Scientist: The target is Centromere protein S: MPHSHSDEAAAGDERLKAALWYSLGKTVDSIAIDSNINAAPAFIGALTEMVAAKIAQASTDMEAFAKHAGRSTVHTKDVILLARHNEALQEILQDKAETVRKRDKSTAR

The starting minibinder is: SDEAERAALIAISLSSLSESELRRLAKVANDDPDADEEENLKSVKIIVKKLIETFLQRFIDAVDNA

Colleague: Every structure and every effect on binding here is a computed prediction, not a measurement.

Scientist: What does V28A/F55Y/R58L do to the binder?

Colleague: It ranks about the same. Y55 adds hydrogen bonds to target S23 and T27, but L58 gives up arginine's bond to T27, and A28 only grazes target A42 and F43. Gains and losses may cancel.

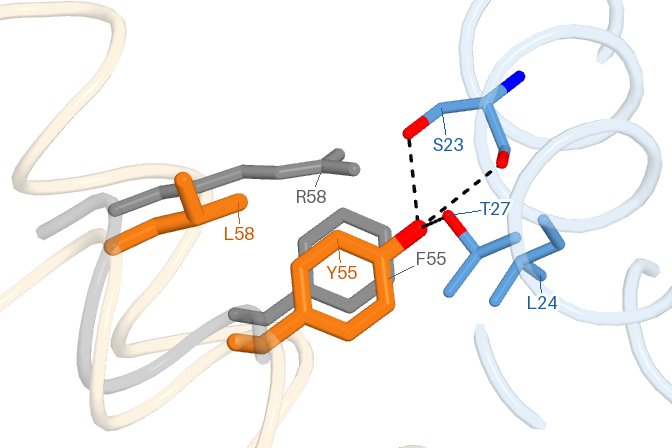
F55Y and R58L beside target S23, L24 and T27, with old side chains gray, new ones orange and target residues blue. These views use one predicted model apiece and draw its polar contacts as dashes; the text counts only contacts that most of the models share.

Scientist: And S13A?

Colleague: Predicted binding is essentially unchanged. Alanine rests against target V51 and K54 just as serine does, so the hydroxyl seems dispensable.

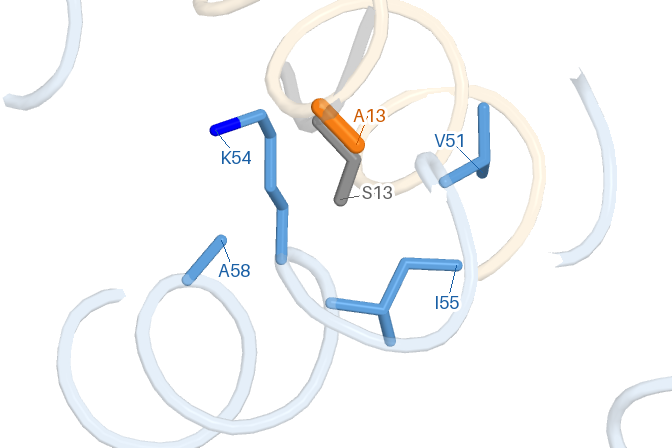
S13A beside target V51, K54, I55 and A58.

Scientist: What about Q57D, in the third helix?

Colleague: The ranking holds steady. A salt bridge to target K96 replaces glutamine's hydrogen bond and packing with that lysine, apparently an even trade.

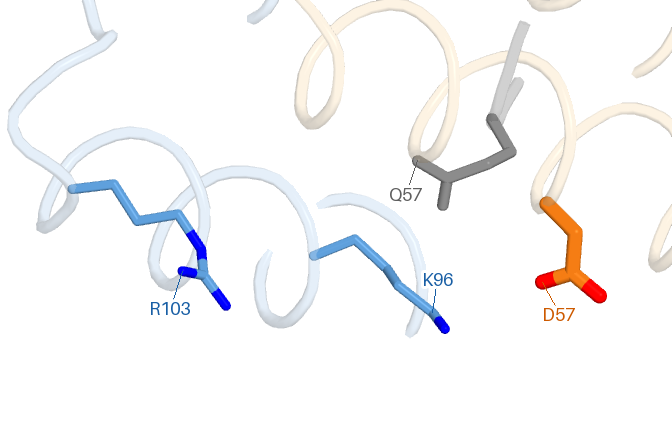
Q57D with target K96 and R103.

Scientist: How does E21K fare, in the second helix?

Colleague: It makes little difference. Reversing the charge removes the salt bridge to target K54 but preserves contact with M50, suggesting that the bridge contributes little.

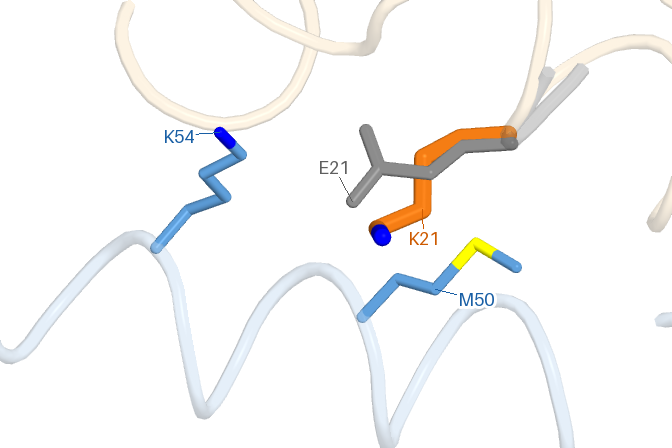
E21K with target M50 and K54.

Scientist: And V44I/L56V/D64E?

Colleague: That ranks level, so the starting sequence remains the working design. I44 still meets target F43, V56 exchanges target L89 for K96, and the longer E64 reaches target V100. Each mutation preserves its side chain's chemical character.

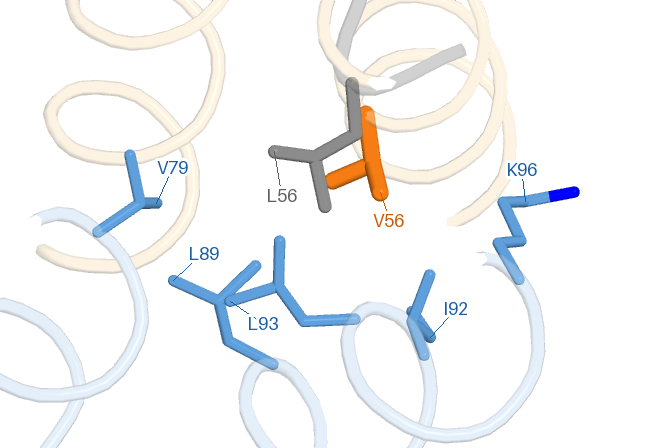
L56V among target L89, I92, L93 and K96.

Scientist: What happens with S15D, in the first helix?

Colleague: Predicted binding is stronger, and this becomes the working design. Aspartate keeps a hydrogen bond to target N86 and contact with L89, though the backbone bond to N86 goes. Binder I12 gains target A83 and L93, and binder F59 also reaches L93, while some contacts early in the first helix disappear. The benefit may come from this resettling.

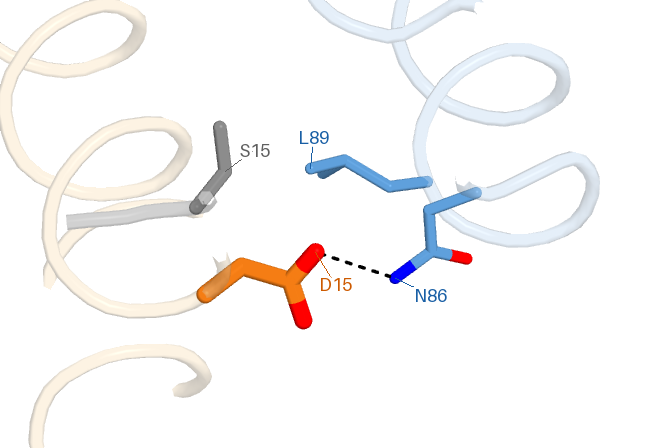
S15D beside target N86 and L89.

Scientist: What about I12Q/D31T/I46Y?

Colleague: It ranks worse. Q12 puts a polar amide among the target's nonpolar L82, A83 and L89, a plausible cost, though not an isolated one. T31 stays peripheral, and Y46 keeps the contact with target I37.

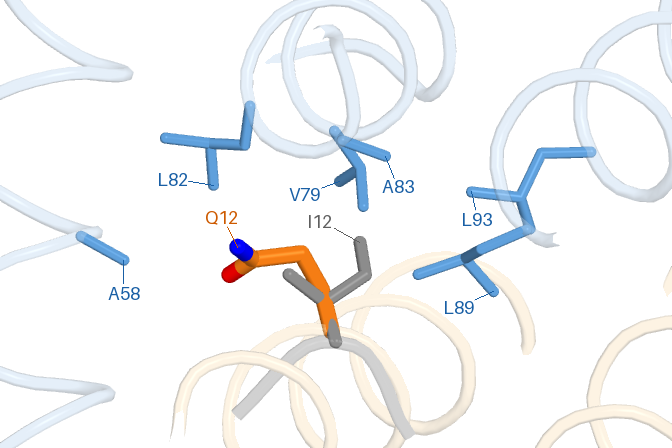
I12Q among target L82, A83, L89 and L93.

Scientist: And S13A/D15S/D31G?

Colleague: Predicted binding weakens. A13 adds target V51, S15 recovers its backbone bond to target N86, and G31 loses a marginal contact. Since S13A alone was neutral and S15D helped, undoing D15 is the likeliest cause, although glycine could also loosen the binder's loop.

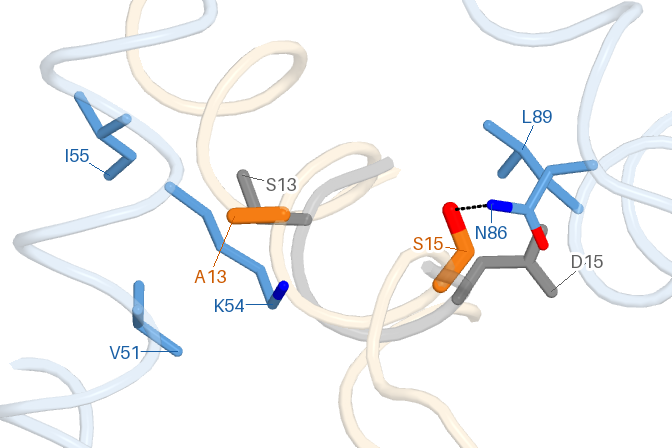
S13A and D15S with target V51, K54, N86 and L89.

Scientist: What does A29V do in that loop?

Colleague: It leaves the ranking about where it was. Valine retains the backbone hydrogen bond to target A40 and adds contact with F43, while binder V28 loses its backbone bond to F43.

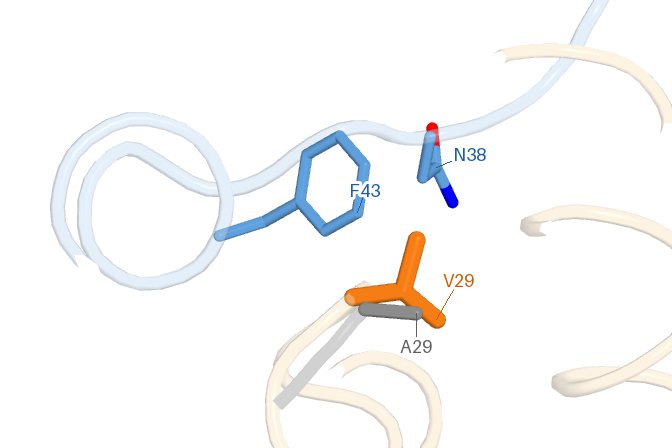
A29V near target N38 and F43.

Scientist: How about I12L/A29F/F59M?

Colleague: This variant ranks worse. F29 spreads across target I37, N38, A39 and F43, but L12 loses target L82, A83 and L93, and M59 loses target L93 and K96. Those losses probably outweigh the loop's gain, even though all the replacements are hydrophobic.

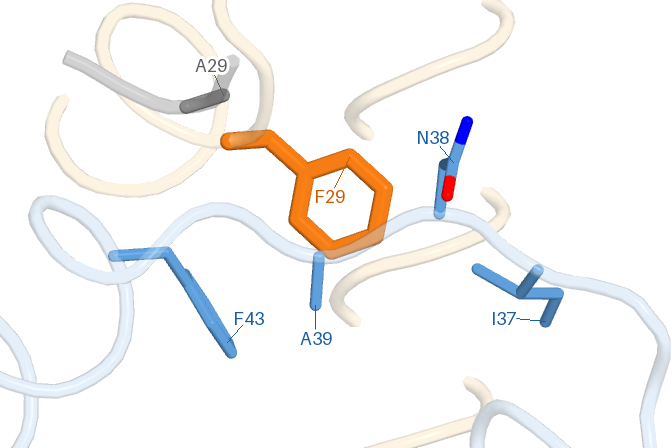
A29F with target I37, N38, A39 and F43.

Scientist: And L17K?

Colleague: Predicted binding is far weaker. Leucine, in the loop after the first helix, lies against target M50, whereas lysine finds no lasting partner. Binder D64 also loses its salt bridge to target K96. A charged side chain appears poorly suited to covering the nonpolar methionine.

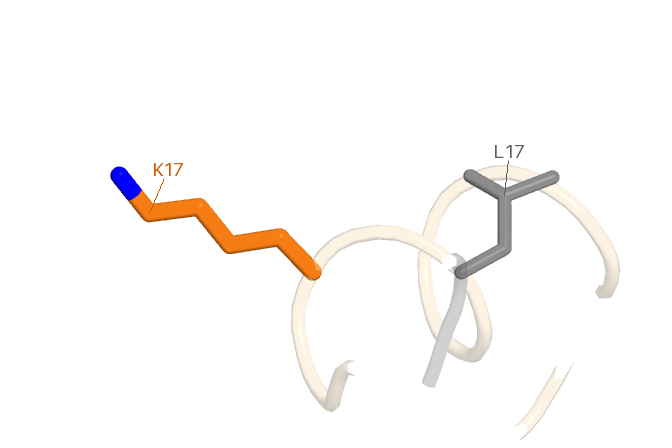
L17K, with the old binder laid onto the new pose and no target residue close enough to draw.

Scientist: What comes of L14F/D31L/V63L?

Colleague: It ranks worse. F14 adds target L24 and L47, L31 reaches target A39 and F43, and L63 trades target K96 for A97. Meanwhile, binder L25 and V28 lose hold of target F43. The added bulk may displace existing packing, but no single mutation can be blamed.

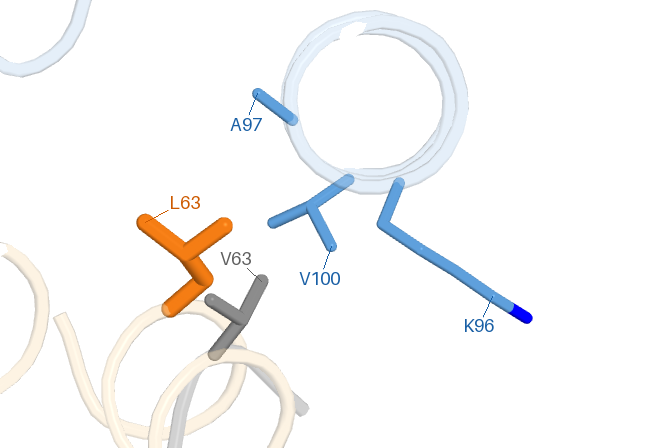
V63L beside target K96, A97 and V100.

Scientist: And S13V/L17F/A29L?

Colleague: There is no clear change in rank. V13 adds target V51 and I55, F17 keeps target M50 while adding L47 and K54, and L29 reaches target I37, A39 and F43. Contacts lost by binder L14, R24 and F55 may offset these gains.

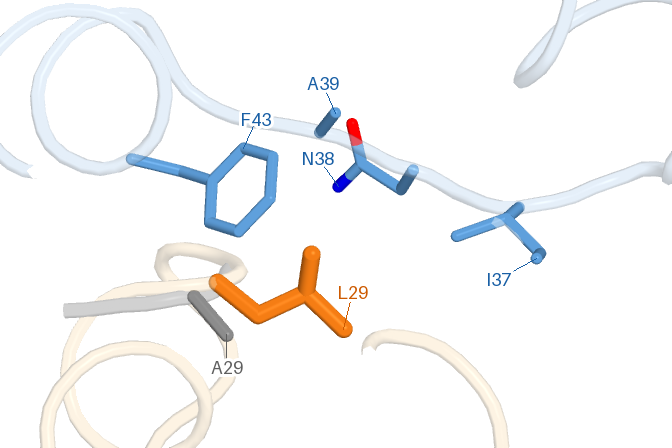
A29L with target I37, N38, A39 and F43.

Scientist: What about A8V/A29I/L51A?

Colleague: It ranks better and becomes the working design. V8 settles against target L93, and I29 adds target F43 while keeping the backbone bond to A40. A51 gives up leucine's packing with target T27, V28 and I31. Fuller nonpolar contact at binder positions 8 and 29 may help, or the smaller A51 may let the helices resettle; the effects are not separated.

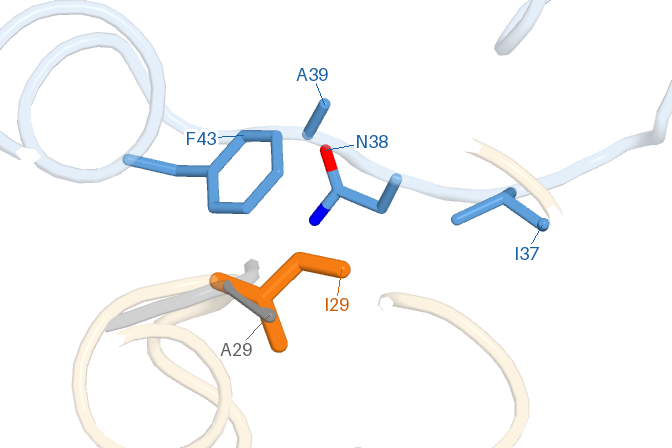
A29I with target I37, N38, A39 and F43.

Scientist: What does I29V do from there?

Colleague: Predicted binding stays much the same. Valine preserves both the backbone bond to target A40 and the contact with F43, so isoleucine's extra carbon seems unnecessary.

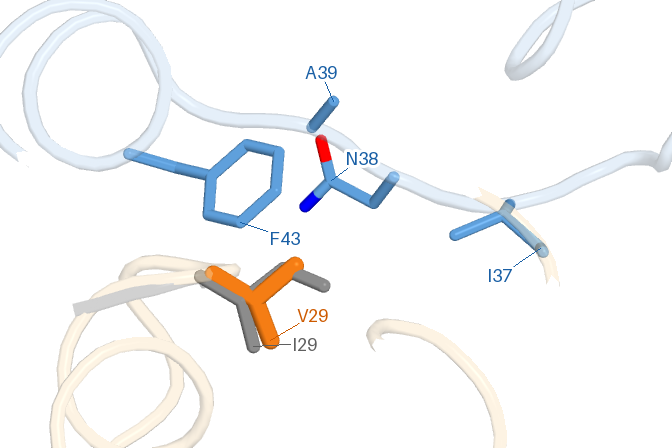
I29V near target I37, N38, A39 and F43.

Scientist: And A11L/D36S/I60F?

Colleague: Stronger predicted binding makes this the working design. L11 reaches target L89, where alanine had no stable contact, and F60 presents an aromatic ring to isoleucine's former partners, target I92 and K96. Binder position 36 stays off the interface. Greater hydrophobic coverage is a reasonable explanation, though the credit belongs to the set.

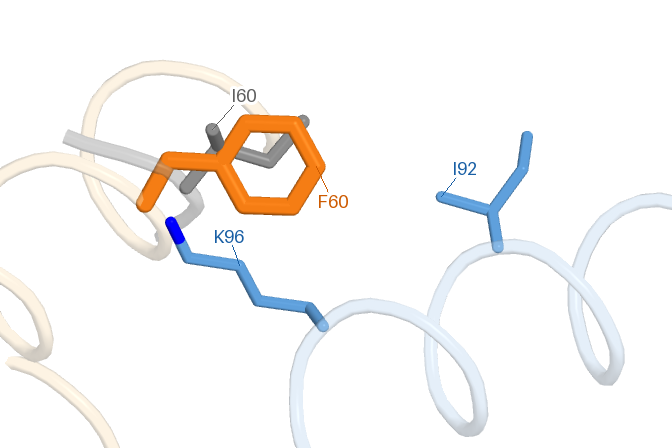
I60F beside target I92 and K96.

Scientist: How does V8L/I29V/F60I fare?

Colleague: It ranks worse. L8 and V29 keep the same partners, while I60 retains target K96 but loses I92. Because I29V was neutral earlier, removing the ring is a likely cause, although L8 may contribute.

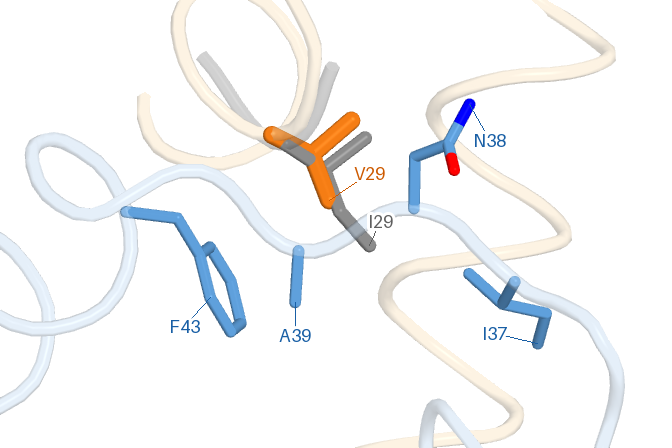
I29V alongside target I37, N38, A39 and F43.

Scientist: What about I47E, in the third helix?

Colleague: Predicted binding becomes much weaker. Isoleucine nestles among target V28, I31, I37 and F43, and glutamate keeps only I31. Binder I29 also loses its backbone bond to target A40. The cost of burying a charge in this nonpolar patch probably disrupts the neighboring loop contacts too.

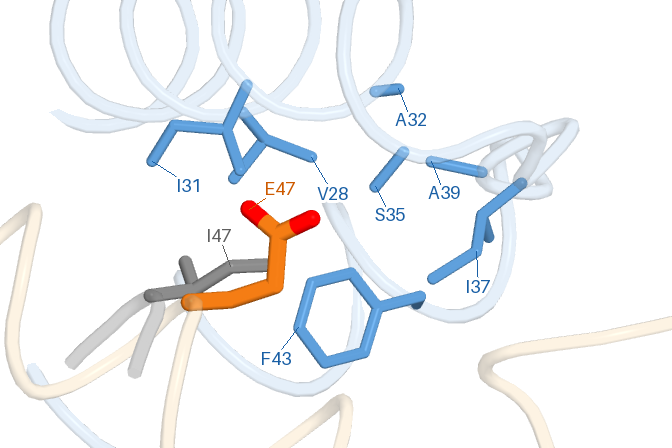
I47E among target V28, I31, I37 and F43.

Scientist: And I29L?

Colleague: It ranks about level with the working design. Leucine keeps the contacts with target A40 and F43 and adds I37 and A39, while binder L14 loses target L47. Broader contact at this loop position brings no evident benefit.

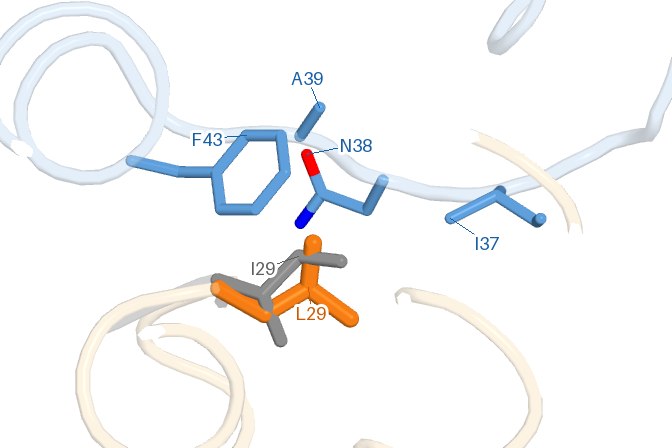
I29L with target I37, N38, A39 and F43.

Scientist: Which design ranks best overall?

Colleague: The one carrying A8V/A11L/S15D/A29I/D36S/L51A/I60F. It ranks far better than the start, and its interface is predicted with confidence.

Its sequence is: SDEAERAVLILISLDSLSESELRRLAKVINDDPDASEEENLKSVKIIVKKAIETFLQRFFDAVDNA

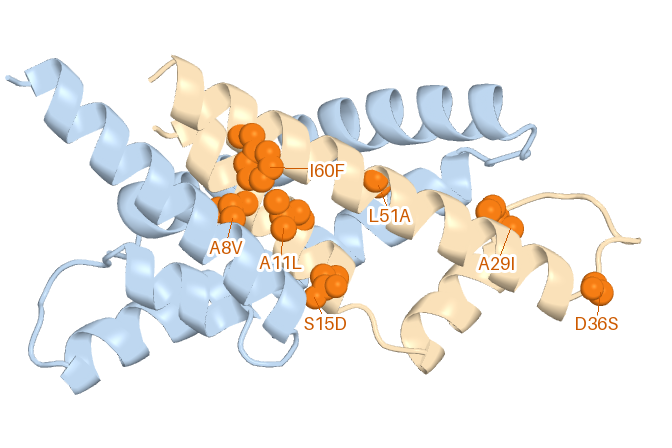
The whole final complex, with the target pale blue, the binder pale orange and side chains that differ from the start as orange spheres.

Scientist: What does this target want from a binder?

Colleague: The predictions favor hydrophobic side chains at binder position 47, against target V28, I31, I37 and F43, and at position 17, against target M50. They also favor aspartate at position 15, beside target N86.

Evidence from combined mutations supports binder V8, L11, I12, F59 and F60 covering the target surface formed by V79, L82, L89, I92 and L93. Binder position 29 bonds through its backbone to target A40 and accepts isoleucine, valine or leucine against F43, while position 51 can be as small as alanine.

Above all, the predictions argue against charges like lysine at binder position 17 or glutamate at 47. Less certainly, they discourage replacing binder I12, F59 or F60, or adding bulk that pulls the second helix off target F43. Extra contacts or a new salt bridge do not by themselves ensure stronger predicted binding.